The target is protein NATD1 from Gamasina.

Target sequence: MANVLRQLASCSLMTRSMTSAACSLPITHDRKEREFYIKIGEDKAVLQYEEIEPGLLNLLHTEVPSAFRGRGVGALLAKEAFDFVADHELKTRVSCTYLIAYLKKDAGRPYLKFVTNP

Starting binder sequence: QNYGLKFKSLSLEQKIKLLEDVFKENNYDVNDPKIKELISDILKIISEMKGNIDVDELIKKLDKLFEEYEKKGLPHYDFVMDDIVEVIQKLQ

In silico complex, binder last:
Amino acid sequence: MANVLRQLASCSLMTRSMTSAACSLPITHDRKEREFYIKIGEDKAVLQYEEIEPGLLNLLHTEVPSAFRGRGVGALLAKEAFDFVADHELKTRVSCTYLIAYLKKDAGRPYLKFVTNP
Amino acid sequence: QNYGLKFKSLSLEQKIKLLEDVFKENNYDVNDPKIKELISDILKIISEMKGNIDVDELIKKLDKLFEEYEKKGLPHYDFVMDDIVEVIQKLQ
Repeated sequence: MANVLRQLASCSLMTRSMTSAACSLPITHDRKEREFYIKIGEDKAVLQYEEIEPGLLNLLHTEVPSAFRGRGVGALLAKEAFDFVADHELKTRVSCTYLIAYLKKDAGRPYLKFVTNP
Repeated sequence: QNYGLKFKSLSLEQKIKLLEDVFKENNYDVNDPKIKELISDILKIISEMKGNIDVDELIKKLDKLFEEYEKKGLPHYDFVMDDIVEVIQKLQ
């Protein structure tokens, strides 16, 4: 558990200049439950989505527990979800106010072209 | 002793500007009295921490403070809190 938290710290947004998917962060994409998550012990950070129709998602909700706050976990989840959208040539609506805020930051700007309701 | 660009060695004006820049980058109005009050509260927390800033302690204190402001109806501060912690870590 302590080693995973140190891995999260080393993979923060400020230190992540990598384009590689080889980062050892425990982000899991559960396609059945339609969520991306990071779980360490009892604590779970999650980004949930729905499929409106084939090729079109809606990013619904992001929740980061207090145990993960201050470590850039929400931005990591957002990046993972938007990279999934981009990599699979999907489009998405964004209903989540947390992710709407992400899209206004410089890090979110490249993803705007996949978003149908900016 | 001044040890370079440590956050605690900055002038009050410089500290305020750094925090205002974080809030601006997260699309908050830094002229909003509630944002000015929040920045003042953040600076009070940091000033009460002796020596080098313990990041885990800072996160706990900021989490509690942001929860209070969220109850007052202010927007989500998760990205702002992340960015503040990152700026402080870089300036230690």

Every structure and outcome here is a computed prediction, judged at the binding interface, and none has been measured.

## Trial 1: Y77→H

Y77→H, in a binder loop, scores about level with the starting design. Neither version settles into a reliable position on the target, so there are no contacts to compare. The start remains the current lead.

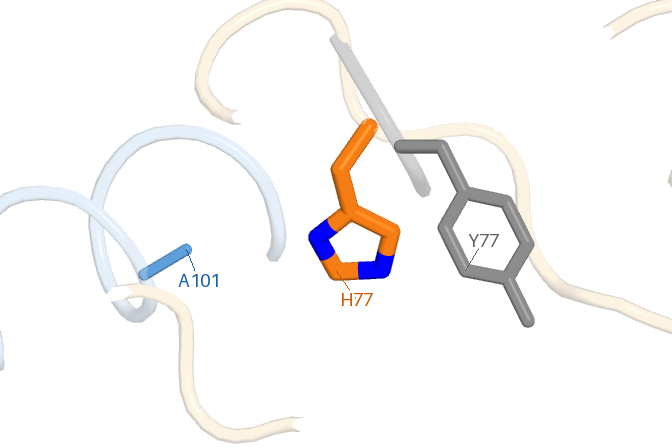
Y77→H with target A101, showing the old side chain in gray, the new one in orange and the target in blue. In every panel, a dashed line is a polar contact in that particular model; the description keeps to bonds found in a majority of the models.

## Trial 2: D63→R, E70→Q, D82→N

Together, D63→R and E70→Q in binder helix 3 and D82→N in helix 4 score below the start. All three remove negative charge, but with the binder's placement still uncertain, contacts cannot explain the drop.

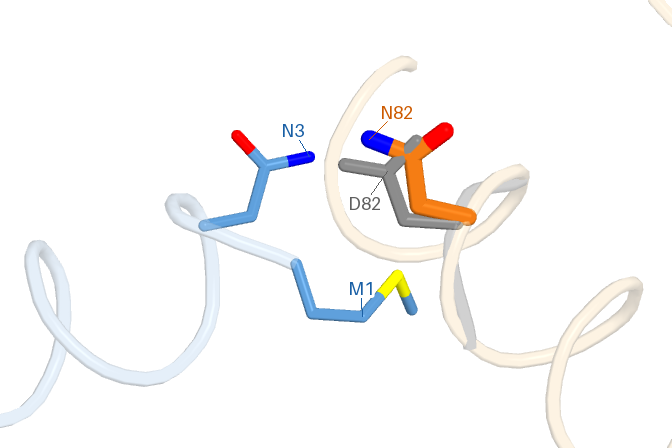
D82→N with target M1 and N3, the old binder overlaid on the new pose.

## Trial 3: D82→S

On its own, D82→S leaves the score essentially unchanged. Trading this helix 4 aspartate for a small, neutral side chain still gives no dependable docking, and the mutation is not kept.

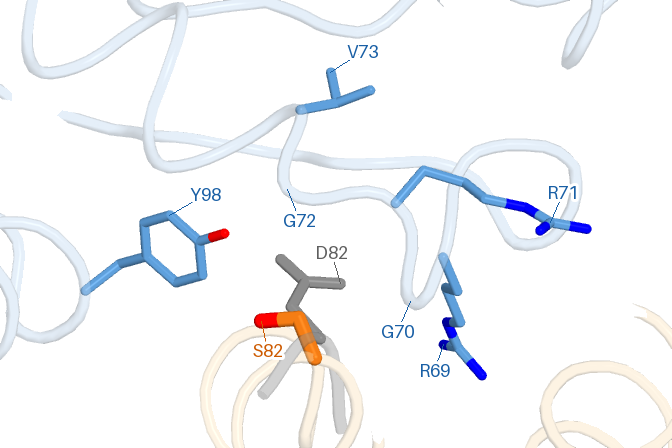
D82→S with target R69 through V73 and Y98.

## Trial 4: E67→Q, Y77→H, K90→E

E67→Q in helix 3, Y77→H in the loop and K90→E in helix 4 score above the start. A credible pose appears, with binder H77 grazing target A101 and binder E90 just reaching target R16, while Q67 has no consistent partner. Y77→H made no difference alone, so the gain probably needs at least one of the others. All three enter the current lead.

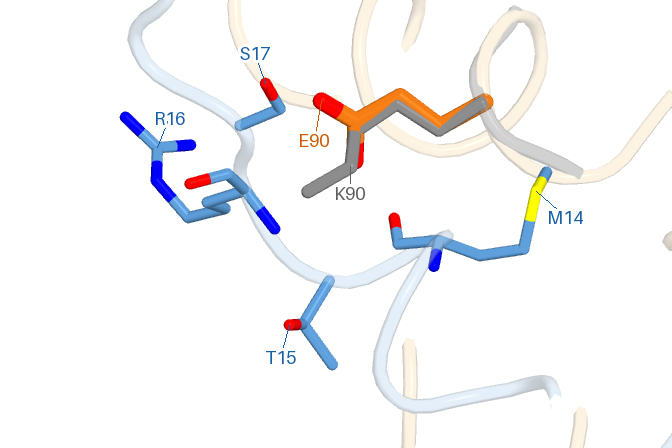
K90→E with target M14 through S17, the old binder overlaid on the new pose.

## Trial 5: M81→Y

The helix 4 mutation M81→Y scores below the current lead. The methionine lay against target R69, and with tyrosine the binder has no clear placement. A flexible chain may fit along the arginine where a broad, rigid ring cannot.

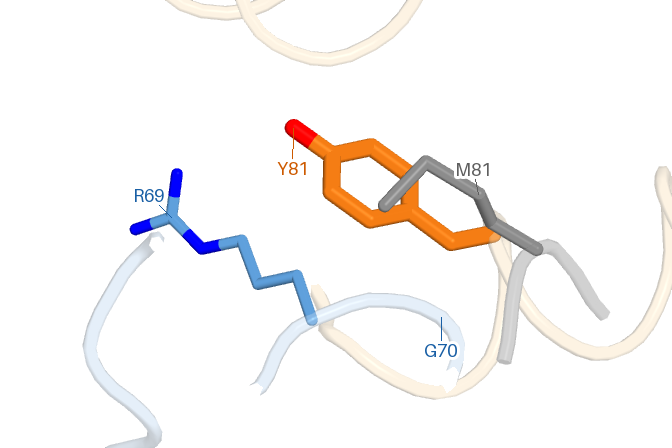
M81→Y with target R69 and G70.

## Trial 6: H76→Y, D78→Q, F79→G

H76→Y in the loop, with D78→Q and F79→G at the start of helix 4, scores far above the current lead. Binder Y76 rests against target R69, where histidine had no lasting contact. The old D78 only brushed target Y98, but the longer Q78 packs against target E63, V64 and Y98 and hydrogen-bonds to the V64 backbone.

F79 had nestled among target A75, Y98, A101, Y102 and K105, whereas glycine only skims Y98. The binder shifts, bringing its M81 onto target G70, while its N26 and N27 lose hydrogen bonds to target K105 and K104. Removing the ring may allow this rearrangement, though no mutation can be credited alone. All three carry forward.

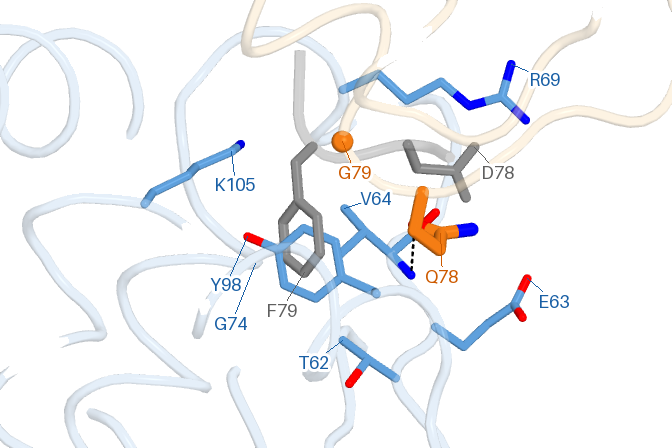
F79→G and D78→Q with target T62, E63, V64, R69, G74, Y98 and K105.

## Trial 7: Q78→N, V85→H, E86→Q

Three helix 4 mutations, Q78→N, V85→H and E86→Q, score far below the current lead, and the docking becomes unreliable. Asparagine may be too short to reach target V64 as Q78 did, or histidine may crowd target G70, where binder V85 sat. Binder E86 had no regular contact to lose.

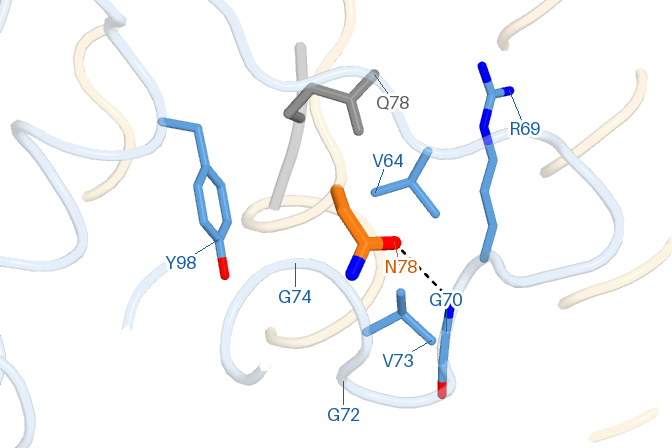
Q78→N with nearby target residues including V64, R69 and Y98.

## Trial 8: L5→K, Y76→H, Q78→D

Combining the loop mutation L5→K with the reversions Y76→H and Q78→D puts the score far below the current lead. Binder position 76 leaves target R69 and only grazes T97, while binder D78 keeps target Y98 but loses E63 and V64. The pose moves, and new hydrogen bonds to target S66, K104 and K105 do not compensate.

Binder position 5 stays off the interface, so the reversions are the likelier cause. That suggests G79 was not enough by itself in trial 6.

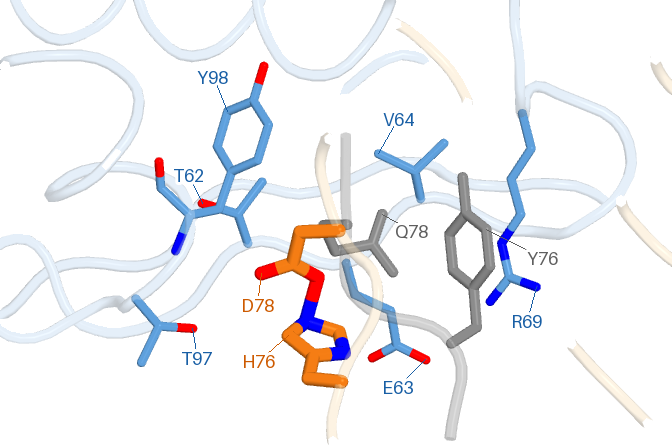
Q78→D and Y76→H with target T62, E63, V64, R69, T97 and Y98.

## Trial 9: N52→P

With N52→P, the score roughly matches the current lead. This binder loop position has no sustained target contact as either residue, and the proline is not kept.

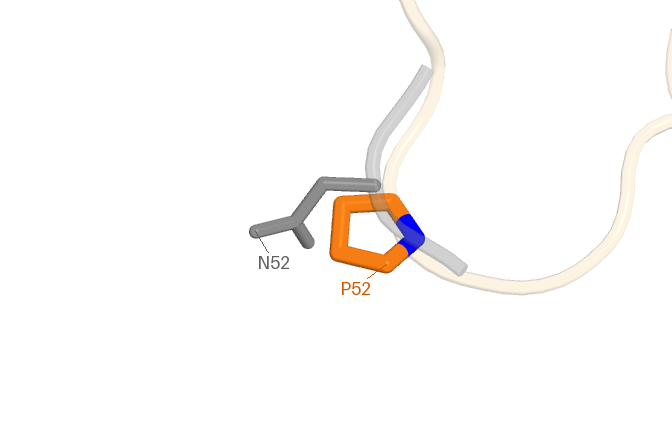
N52→P, with no target residue close enough to draw.

## Trial 10: V80→P

V80→P, in the first turn of helix 4, scores above the current lead. Neither residue holds a contact with the target, so the effect is probably indirect: proline can suit a helix's opening turn and may stiffen it.

As the pose shifts, binder N26 hydrogen-bonds to target K105, and binder N27 both bonds to and packs against target K104. The binder gives up its E70 salt bridge to target R69, its Q78 bond to the target V64 backbone and its M81 packing on target G70. P80 joins the current lead.

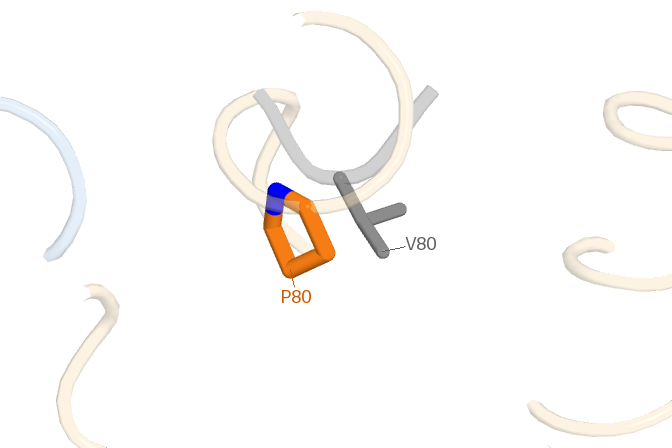
V80→P, with no target residue within drawing range.

## Trial 11: N27→Y, V85→Q, E86→T

N27→Y in a loop, plus V85→Q and E86→T in helix 4, scores far below the current lead. No trustworthy pose remains. Tyrosine may be too bulky to copy the hydrogen bond from binder N27 to target K104, and glutamine puts a longer, polar group where binder V85 met target G70. Either could be responsible, and threonine, a poor helix former, might contribute.

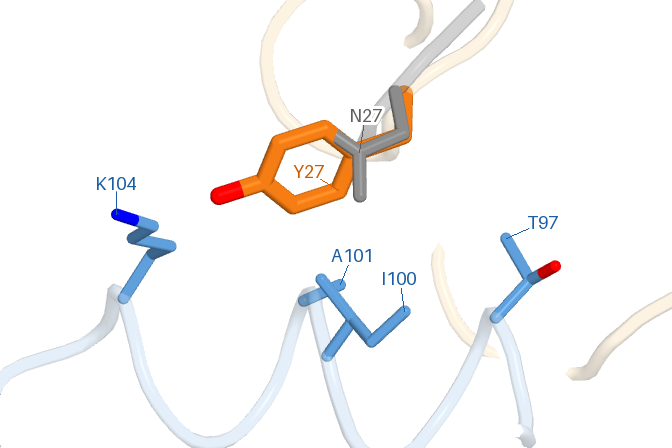
N27→Y with target T97, I100, A101 and K104.

## Trial 12: I59→R, Q67→L, M81→Q

The score falls far below the current lead with I59→R and Q67→L in helix 3 and M81→Q in helix 4. Binder I59 had packed against target G70 and R71, while binder M81 lay on target R69 and Q67 brushed it. The variant has no convincing placement. Plausibly, a new arginine is repelled by this positive loop, and glutamine replaces methionine's nonpolar surface poorly.

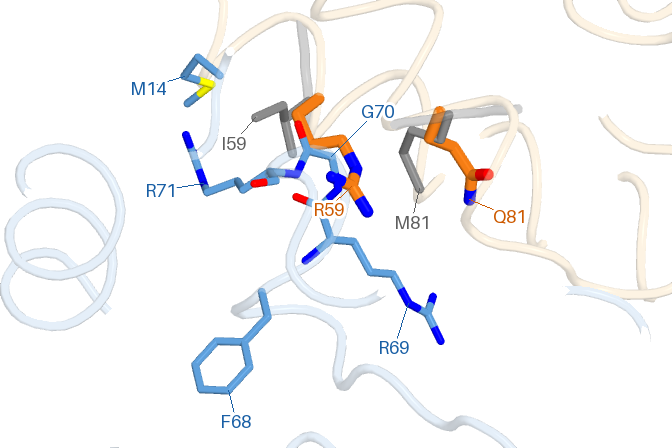
I59→R and M81→Q with target M14 and F68 through R71, the variant overlaid on the earlier pose.

## Trial 13: Q78→E

Q78→E scores above the current lead and is kept. Glutamate preserves the packing against target V64 and Y98, though glutamine's hydrogen bond to target T62 goes. Binder Y76 gains a hydrogen bond to target R69, binder D82 gains one to the target G72 backbone, and binder M81 returns to target G70 as V85 eases away.

Negative charge may suit the arginine-rich surroundings. Aspartate has that charge too, however, so the extra length shared by glutamate and glutamine probably matters as well.

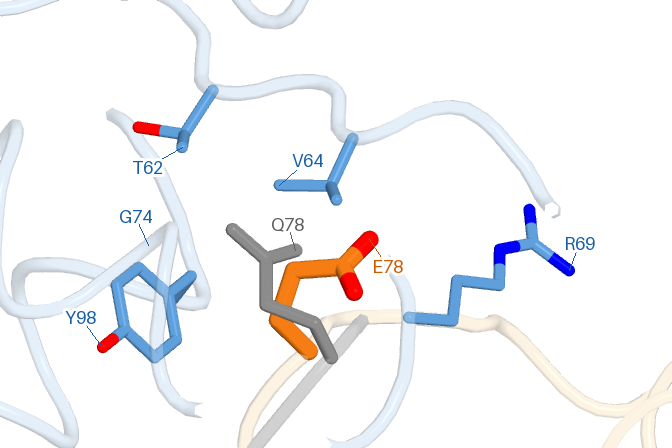
Q78→E with target T62, V64, R69, G74 and Y98.

## Trial 14: K24→A

In helix 1, K24→A scores about even with the current lead. Lysine and alanine both make only glancing contact with target K104, so the long side chain seems to add little. The current lead keeps K24.

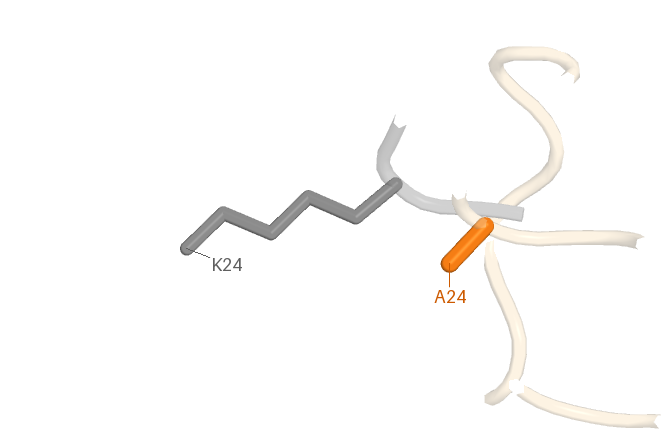
K24→A, with no target residue near enough to show.

## Trial 15: D63→S, D82→F, V85→R

D63→S in helix 3, with D82→F and V85→R in helix 4, scores far below the current lead. The pose is no longer well defined. Binder D63 had a hydrogen bond to target S66 and a salt bridge to R69, and binder D82 bonded to the backbone of target G70, R71 and G72.

Serine cannot form that salt bridge, phenylalanine's ring cannot replace those backbone bonds, and arginine adds positive charge where V85 skimmed target G70. Changing D82 made no difference in trial 3, but that design had no settled interface to lose.

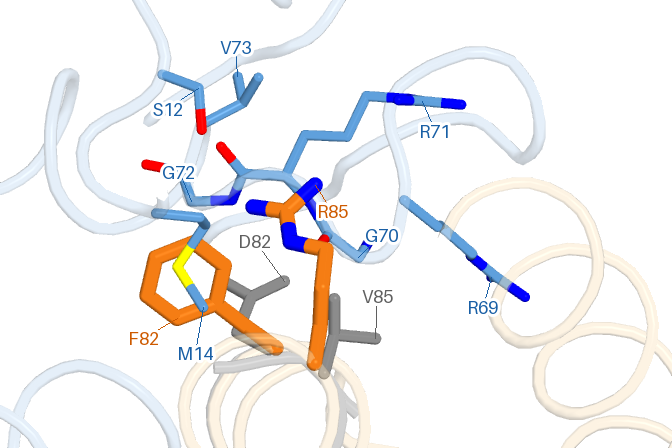
D82→F and V85→R with target S12, M14 and R69 through V73, the variant overlaid on the earlier pose.

## Trial 16: D63→Y

Alone, D63→Y scores far below the current lead. Tyrosine packs against target R69 but loses aspartate's salt bridge to it and the hydrogen bond to target S66. Binder Y76 also loses its hold on R69, and binder I59 moves from target R71 to R69. A new salt bridge from binder E78 to R69 does not make up the difference, suggesting that D63 helps position this arginine for its other partners.

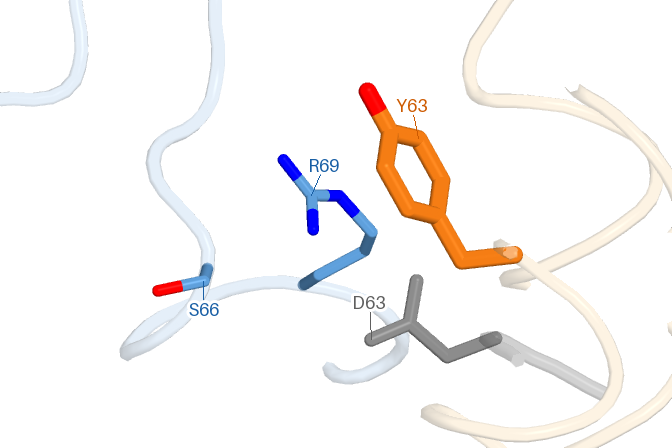
D63→Y with target S66 and R69.

## What the predictions favor

The best design comes from trial 13. It scores far above the start and has a confidently predicted interface, carrying E67→Q, H76→Y, Y77→H, D78→E, F79→G, V80→P and K90→E.

Final binder sequence: QNYGLKFKSLSLEQKIKLLEDVFKENNYDVNDPKIKELISDILKIISEMKGNIDVDELIKKLDKLFQEYEKKGLPYHEGPMDDIVEVIQELQ

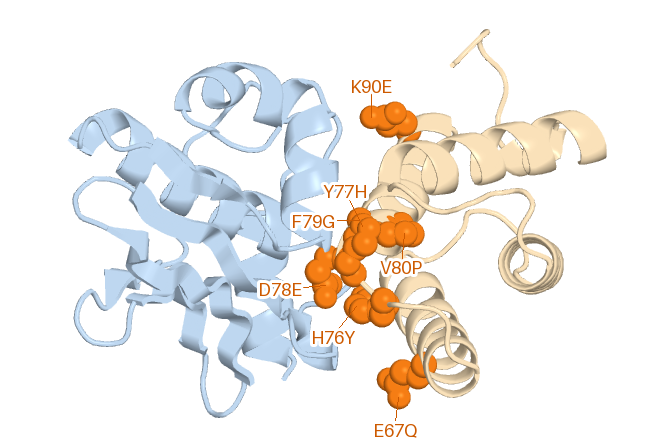
The final complex, with the target pale blue, the binder pale orange and side chains that differ from the start as orange spheres.

The predictions favor a binder that surrounds the target's R69–G72 loop with acidic and nonpolar side chains. Binder D63, the best-supported acid, pairs with target R69 and joins binder Q67 in bonding to target S66. Binder D56 pairs with target R71, and binder D82 bonds to the loop's backbone. Isoleucine at binder position 59, tyrosine at 76 and flexible methionine at 81 supply the packing.

Beside that loop, target V64 and Y98 favor a long polar side chain at binder position 78, with glutamate ahead of glutamine. Binder H77 rests on target T97 and Y98, and G79 and P80 may help shape the fit. At the edges, binder N27 meets target K104, binder N26 and D83 meet target K105, and binder E86 packs against target M14.

The clearest things to avoid are tyrosines at binder positions 63 and 81. Evidence from grouped mutations also argues, less firmly, against shortening position 78, enlarging 27 or 85, stripping the acid from 82, or adding positive charge near the target's arginines.